A glutamate lies at the middle of the site, surrounded by other acidic side chains and by exposed leucines and aromatic rings. This helical surface belongs to a four helix bundle protein from Alistipes sp., and the binder is a nanobody. All structures here are computed, and every effect is judged by comparing predicted interfaces rather than by experiment.

Target sequence: MALTEQLPIYRCALRLTAQVAPLIRNFSKHYKYSLGGRLLDLCLDLPELIFDANSHYDKVPYLEELLRRLQRLRMLFNVCLDQRELSERQYAPVAMTLDEIGRQATAWRDKFGRESRQRAEQRAAYVESRIEQIVREMVAERLDGLGETDRDKQ

Starting nanobody: QVQLVESGGGLVQAGGSLRLSCAVSGRTFTVRRVGWFRQAPGKEREFVAGIRKVLSITYVADSAKGRFTISRDNAKNSVYLQMDSLKPEDTALYYCAASLIIGPGLYIRPSDYHYWGQGTQVTVSS

Structure prediction before any mutation:
Amino acid sequence: MALTEQLPIYRCALRLTAQVAPLIRNFSKHYKYSLGGRLLDLCLDLPELIFDANSHYDKVPYLEELLRRLQRLRMLFNVCLDQRELSERQYAPVAMTLDEIGRQATAWRDKFGRESRQRAEQRAAYVESRIEQIVREMVAERLDGLGETDRDKQ
Amino acid sequence: QVQLVESGGGLVQAGGSLRLSCAVSGRTFTVRRVGWFRQAPGKEREFVAGIRKVLSITYVADSAKGRFTISRDNAKNSVYLQMDSLKPEDTALYYCAASLIIGPGLYIRPSDYHYWGQGTQVTVSS
């Protein structure tokens, strides 16, 4: 397994925080610790969710939570734009980073989902094959037993 | 700037239970983890249990596993340590601590934590 720190998506999440923190520092007092605090909190959630996804076999719950947190970030940034705490020029590089994290998270989730489905299908096919073999062996034993019983009654 | 205040300590018989509370105030949005540590006389602070903000993931030290449970109430900005099946060797001054660090690892060392409470005494009699 690659170390989480080496993953491109993890580096993007750290870059997002580095882009956002200076913007929050410049928020008005009214919004700095409310909207600003909420934005920073969500940014800091992303590297931890990426670590979780990298550390667990079933990655989908963590990647879906990551995608939900990205959507919350987008919605809060729209509020910041509406309240003029952030200009579109300031937001543009942040939006690009959010989109990149989203693309990578989606690709990671979809790749894992295909591989997991393929493994589940293979396991189910194996189990069905084993059941069929057991049933054939049981039927064969009963037919042999009936023949032996008839012969013994002779 | 983050402040932590512990409460809930006291004297309890072996086999009993206590629930410690840690009220977190100040710039609470910066807090990424809260941990409980304890220190018996003449010993170093040792990690007991920790809880991570995102998804409320917990880790409990081997000495307390199965007996202690850590939980969080976001509405009250509080973290709790439920201590069951207490033993005399659990006697110590219990501290809660907050970490602002993002990164991999269990954060079990005192140096991983940036803000500390004053501590609450737990005494377990035989």

Residues are numbered sequentially along each chain, not by an antibody scheme. The glutamate is the target's Glu48, contacted by all of the binder's CDR loops. Each mutant is built on, and compared with, the best design so far, called the template.

The first mutant, K53R, alters a CDR2 lysine that forms a salt bridge with the target's Asp41. It is expected to be a weaker binder. No reliable pose emerges, so the cause is uncertain, but since the charge is retained, side-chain shape may matter.

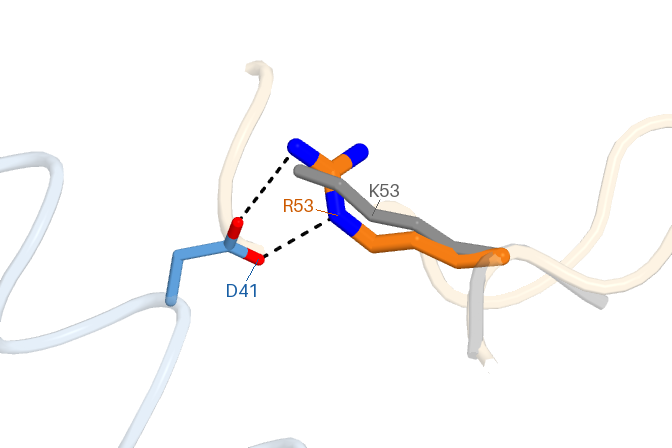
K53R near the target's Asp41, with the old side chain in gray, the new one in orange and target residues in blue. Only one of the repeated predictions is pictured each time, with dashes for its possible hydrogen bonds; the text goes by what most predictions agree on, which may be fewer bonds.

R52F and I57A come together in CDR2, where Arg52 lies against the target's Glu48 and pairs with Asp52, while Ile57 only grazes Asp52. The mutant scores far below the template and cannot be placed with confidence. Losing a positive charge beside these carboxylates is a plausible cause, although the replacements are not separated.

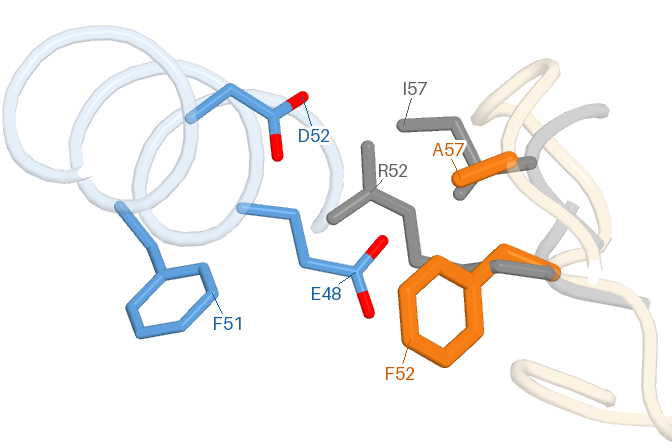
R52F and I57A laid onto the earlier pose, with the target's Glu48, Phe51 and Asp52.

F29Y changes a CDR1 ring resting on the target's Tyr33 and Gly37, and is paired with L106E at a CDR3 position without lasting target contact. The modelled interaction gets stronger, and this mutant becomes the template. Tyr29 now lies against Leu40 and Asp41, where a ring with a polar tip may suit the mixed surface. Glu106 stays clear of the target, but the gain cannot be assigned to either replacement alone.

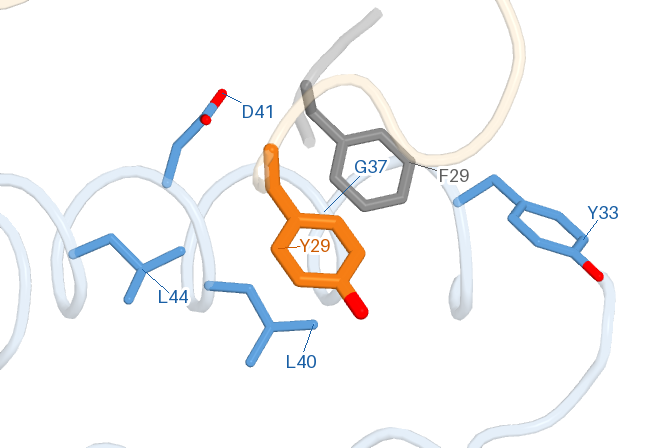
F29Y with the target's Tyr33, Gly37, Leu40, Asp41 and Leu44.

L100T replaces a CDR3 leucine that makes no steady contact with the target. It is predicted to be advantageous and is carried forward. Thr100 makes none either, so any effect is presumably indirect, perhaps through the conformation of the loop.

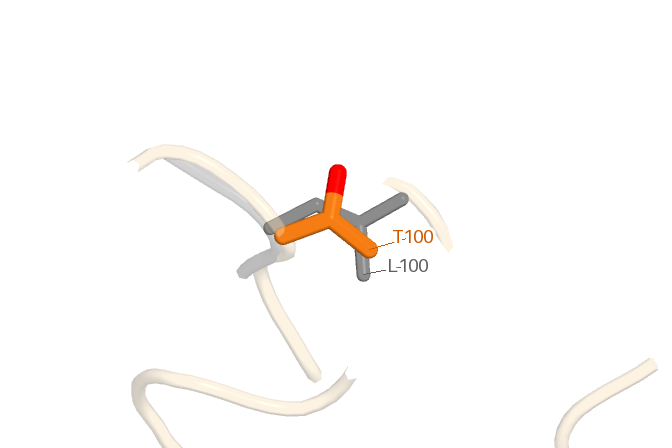
L100T, with no target residue close enough to be drawn.

In CDR1, T30L removes a threonine that just brushes the target's Leu44. The mutant is predicted to bind more tightly and takes over as the template. Leu30 has no persistent contact with the target, so the contacts do not explain the gain.

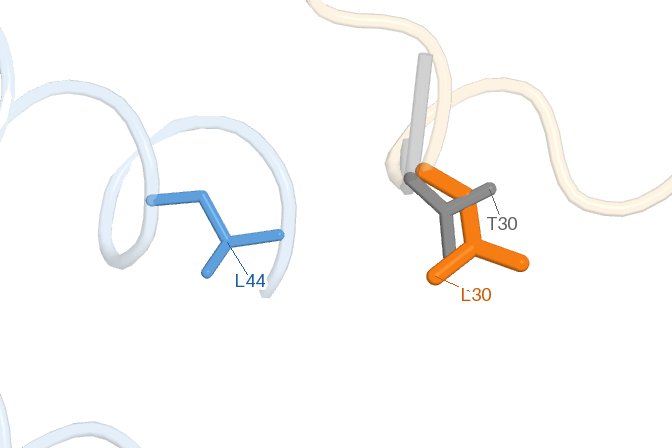
T30L and the target's Leu44.

R32K concerns the CDR1 arginine that forms salt bridges with the target's Asp41, Asp45 and Glu48 while leaning on Leu44. The modelled interaction gets much weaker, and no dependable pose remains. Charge alone seems insufficient here: the broad guanidinium group of arginine can span neighbouring carboxylates in a way that the compact amine of lysine probably cannot.

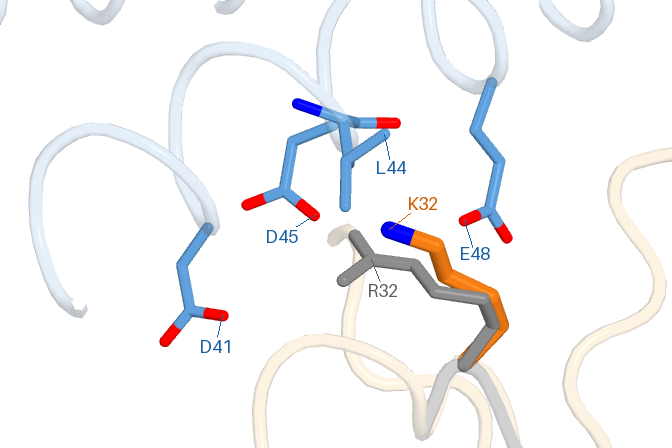
R32K with the target's Asp41, Leu44, Asp45 and Glu48.

Next to it, R33H replaces another salt-bridge partner of the target's Glu48. This mutant scores below the template. His33 hardly reaches Glu48, and a new hydrogen bond from the binder's Val54 backbone to the target's Arg69 does not compensate. Histidine is probably too short and too rarely charged for this role.

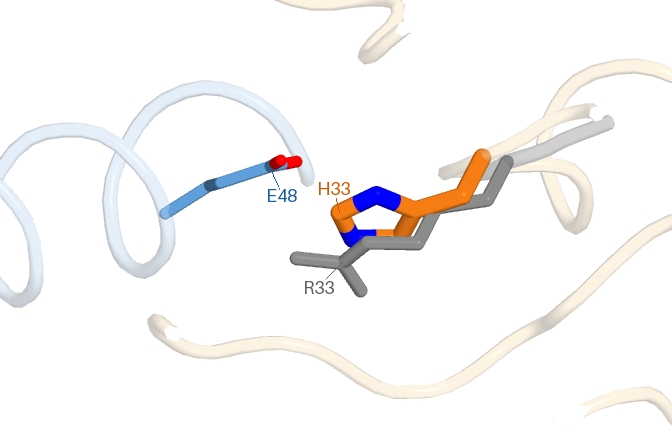
R33H and the target's Glu48.

R52Y changes only the CDR2 arginine that meets the target's Glu48 and Asp52. Much weaker binding is predicted, with no trustworthy placement of the nanobody. As with the earlier phenylalanine, a neutral ring seems a poor substitute for a cation here, even when it carries a hydroxyl.

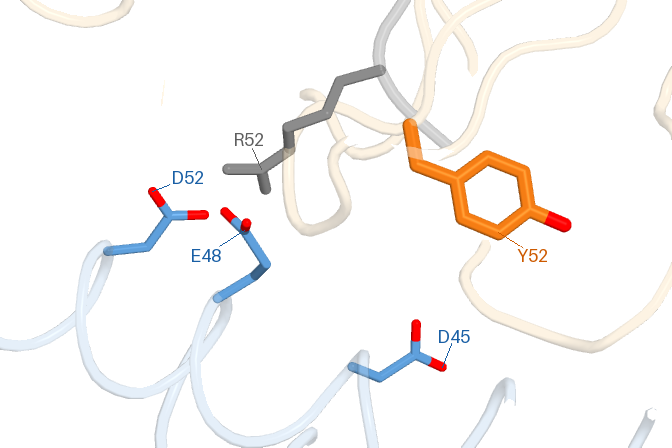
R52Y with the target's Asp45, Glu48 and Asp52.

K53H and G103N replace the lysine paired with the target's Asp41 and a CDR3 glycine lightly touching Glu48 and Phe51. The result is expected to be a weaker binder. His53 contacts Asp41 and hydrogen-bonds to it, and Asn103 settles against Phe51, but the binder's Arg33 loses its salt bridge to Glu48. Giving up ion pairs for neutral contacts may be the cost, whichever replacement is mainly responsible.

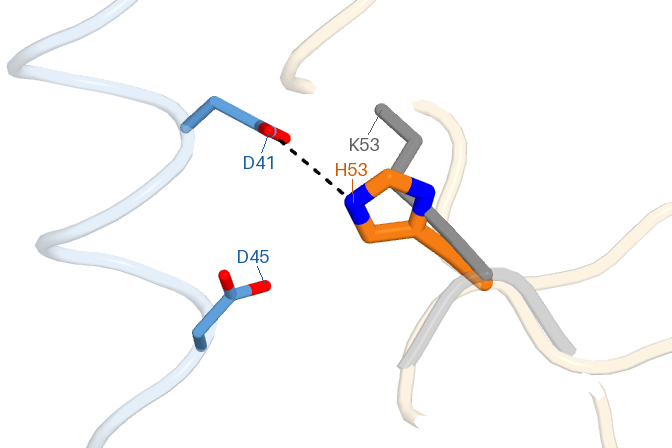
K53H with the target's Asp41 and Asp45.

V54E alters a CDR2 valine nestled among the target's Asp45, Glu48 and Leu49. It is predicted to be severely damaging, and the pose becomes uncertain. A carboxylate here would probably be repelled by its acidic neighbours and give up nonpolar contact with Leu49.

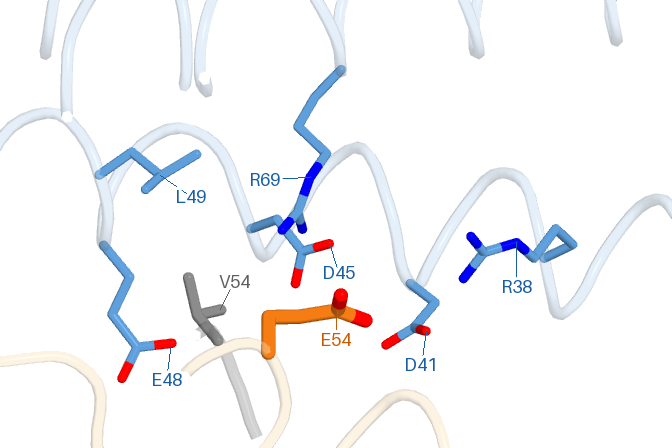
V54E laid onto the earlier pose, with the target's Arg38, Asp41, Asp45, Glu48, Leu49 and Arg69.

Y29H exchanges the tyrosine lying on the target's Leu40 and Asp41 for a smaller ring. The mutant scores well below the template. His29 keeps Leu40 but no longer contacts Asp41, suggesting that the size and reach of tyrosine are useful.

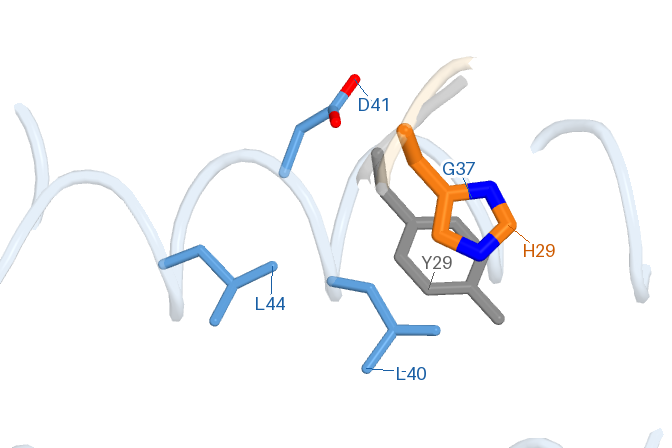
Y29H with the target's Gly37, Leu40, Asp41 and Leu44.

V54F enlarges the valine set against the target's Asp45, Glu48 and Leu49. The modelled interaction becomes far weaker, without a convincing pose. Phenylalanine is nonpolar but may not fit, and together with V54E this points to a space for a small, uncharged side chain.

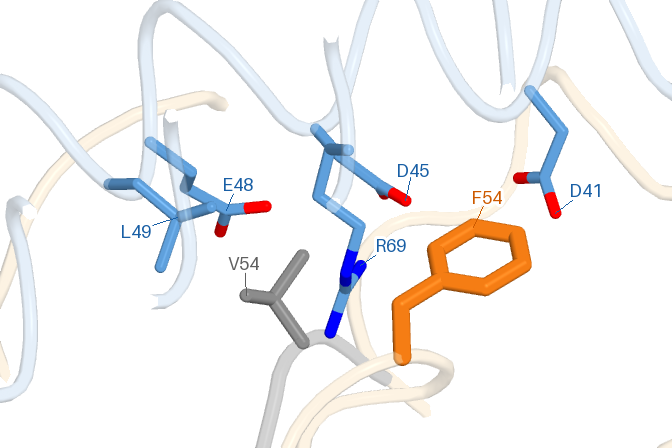
V54F laid onto the earlier pose, with the target's Asp41, Asp45, Glu48, Leu49 and Arg69.

V34M in CDR1 and H114D in CDR3 change residues that have no regular contact with the target. The pair is predicted to be highly damaging. Neither new side chain engages the target, so the contacts offer no explanation, though the support of the loops may be disturbed.

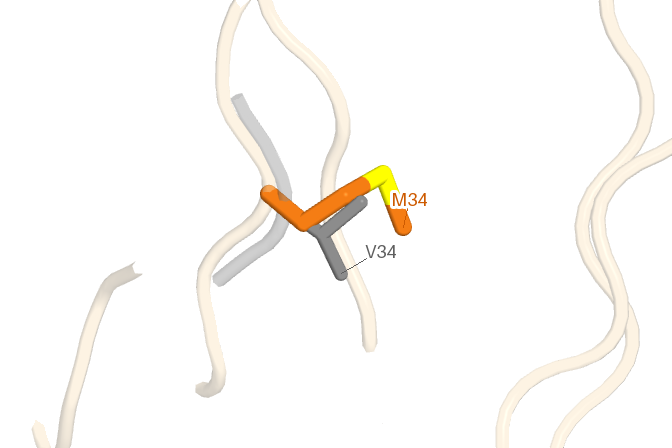
V34M, with no target residue near enough to be drawn.

L30S puts a small polar residue in place of the CDR1 leucine, which has no sustained target contact. The mutant is predicted to bind more weakly. Ser30 skims the target's Leu44, and the binder's Arg32 regains a hydrogen bond to the Leu44 backbone that it had at the start. Leucine thus scores above both serine and threonine, for reasons the contacts do not reveal.

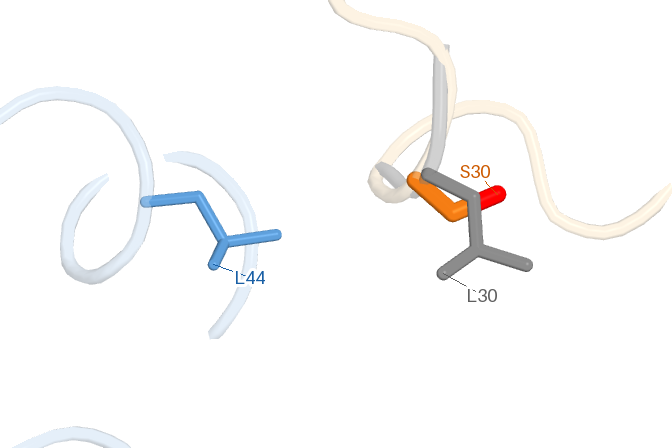
L30S and the target's Leu44.

K53R returns, again replacing the lysine paired with the target's Asp41, now with H114N at a position off the interface. This mutant is expected to be a much weaker binder. Arg53 rests on Asp41 and keeps the salt bridge, while Asn114 makes no steady contact, leaving the loss unexplained. Both mutants that alter His114 fare poorly, but each also carries another replacement.

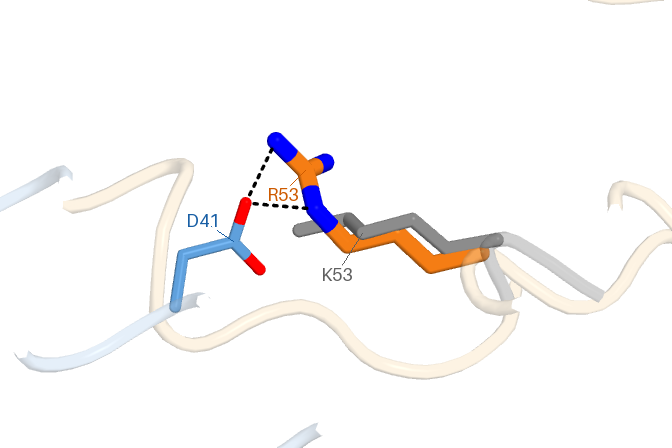
K53R beside the target's Asp41.

I101P and G103R alter CDR3, where Ile101 is in marginal contact with the target's Glu48, and Gly103 with Glu48 and Phe51. The score falls far below that of the template. Neither new residue holds a target contact, and the binder's Tyr29 shifts from Leu40 and Asp41 to Gly37 as Ile102 picks up Leu44. Adding a proline and removing a glycine both restrict the backbone, which may reshape the loop and reseat the nanobody.

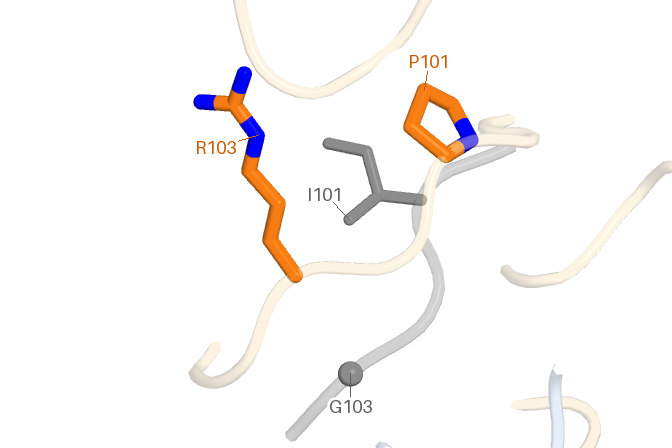
G103R and I101P, with the old binder laid onto the new pose and no target residue close enough to be drawn.

P104W replaces the CDR3 proline resting on the target's Phe51. It is predicted to bind much more weakly. Trp104 covers Phe51, Asp52 and His56, but the binder's Arg52 loses its contact with Glu48. The bulky ring may disturb that neighbouring arginine, or the loop may need the rigidity of proline.

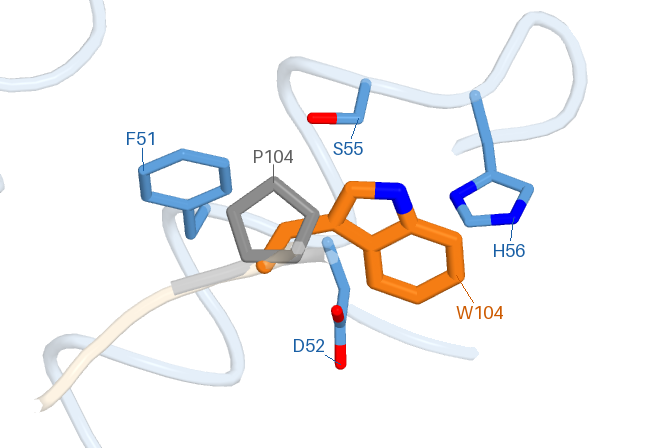
P104W with the target's Phe51, Asp52, Ser55 and His56.

The best design overall is therefore the template carrying F29Y, T30L, L100T and L106E. It scores far above the starting nanobody, and its interface is predicted with moderate confidence.

Final nanobody: QVQLVESGGGLVQAGGSLRLSCAVSGRTYLVRRVGWFRQAPGKEREFVAGIRKVLSITYVADSAKGRFTISRDNAKNSVYLQMDSLKPEDTALYYCAASTIIGPGEYIRPSDYHYWGQGTQVTVSS

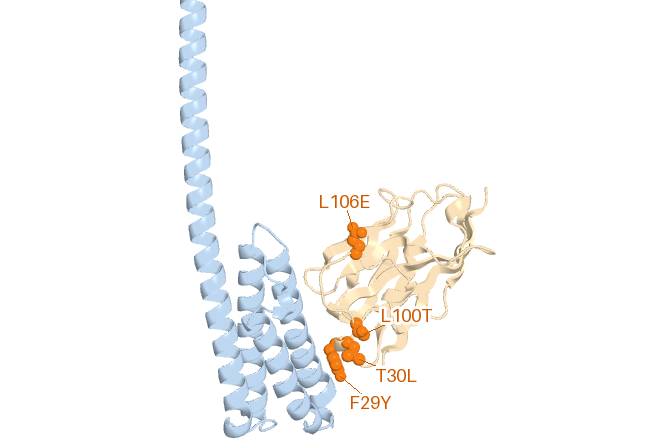
The final complex, with the target in pale blue, the binder in pale orange and side chains that differ from the start as orange spheres.

Against this target, the predictions favor a binder that meets the acidic surface with particular cations: Arg32 across Asp41, Asp45 and Glu48, Arg33 at Glu48, Arg52 at Asp52, and Lys53 at Asp41. Around these, they favor the binder's Tyr29 over the target's Leu40 and Asp41, a small nonpolar Val54 beside Leu49, and a compact Pro104 on Phe51. The binder's Leu55, against Leu49, Tyr62 and Glu65, and Ile102, against Pro47, Glu48 and Phe51, complete the modelled interface but are untested. Leu30 and Thr100 are preferred despite lacking steady contacts. The predictions argue against swapping the basic residues, even lysine for arginine or the reverse, against acid or bulk at position 54, and against large or backbone-restricting replacements in the contacting stretch of CDR3.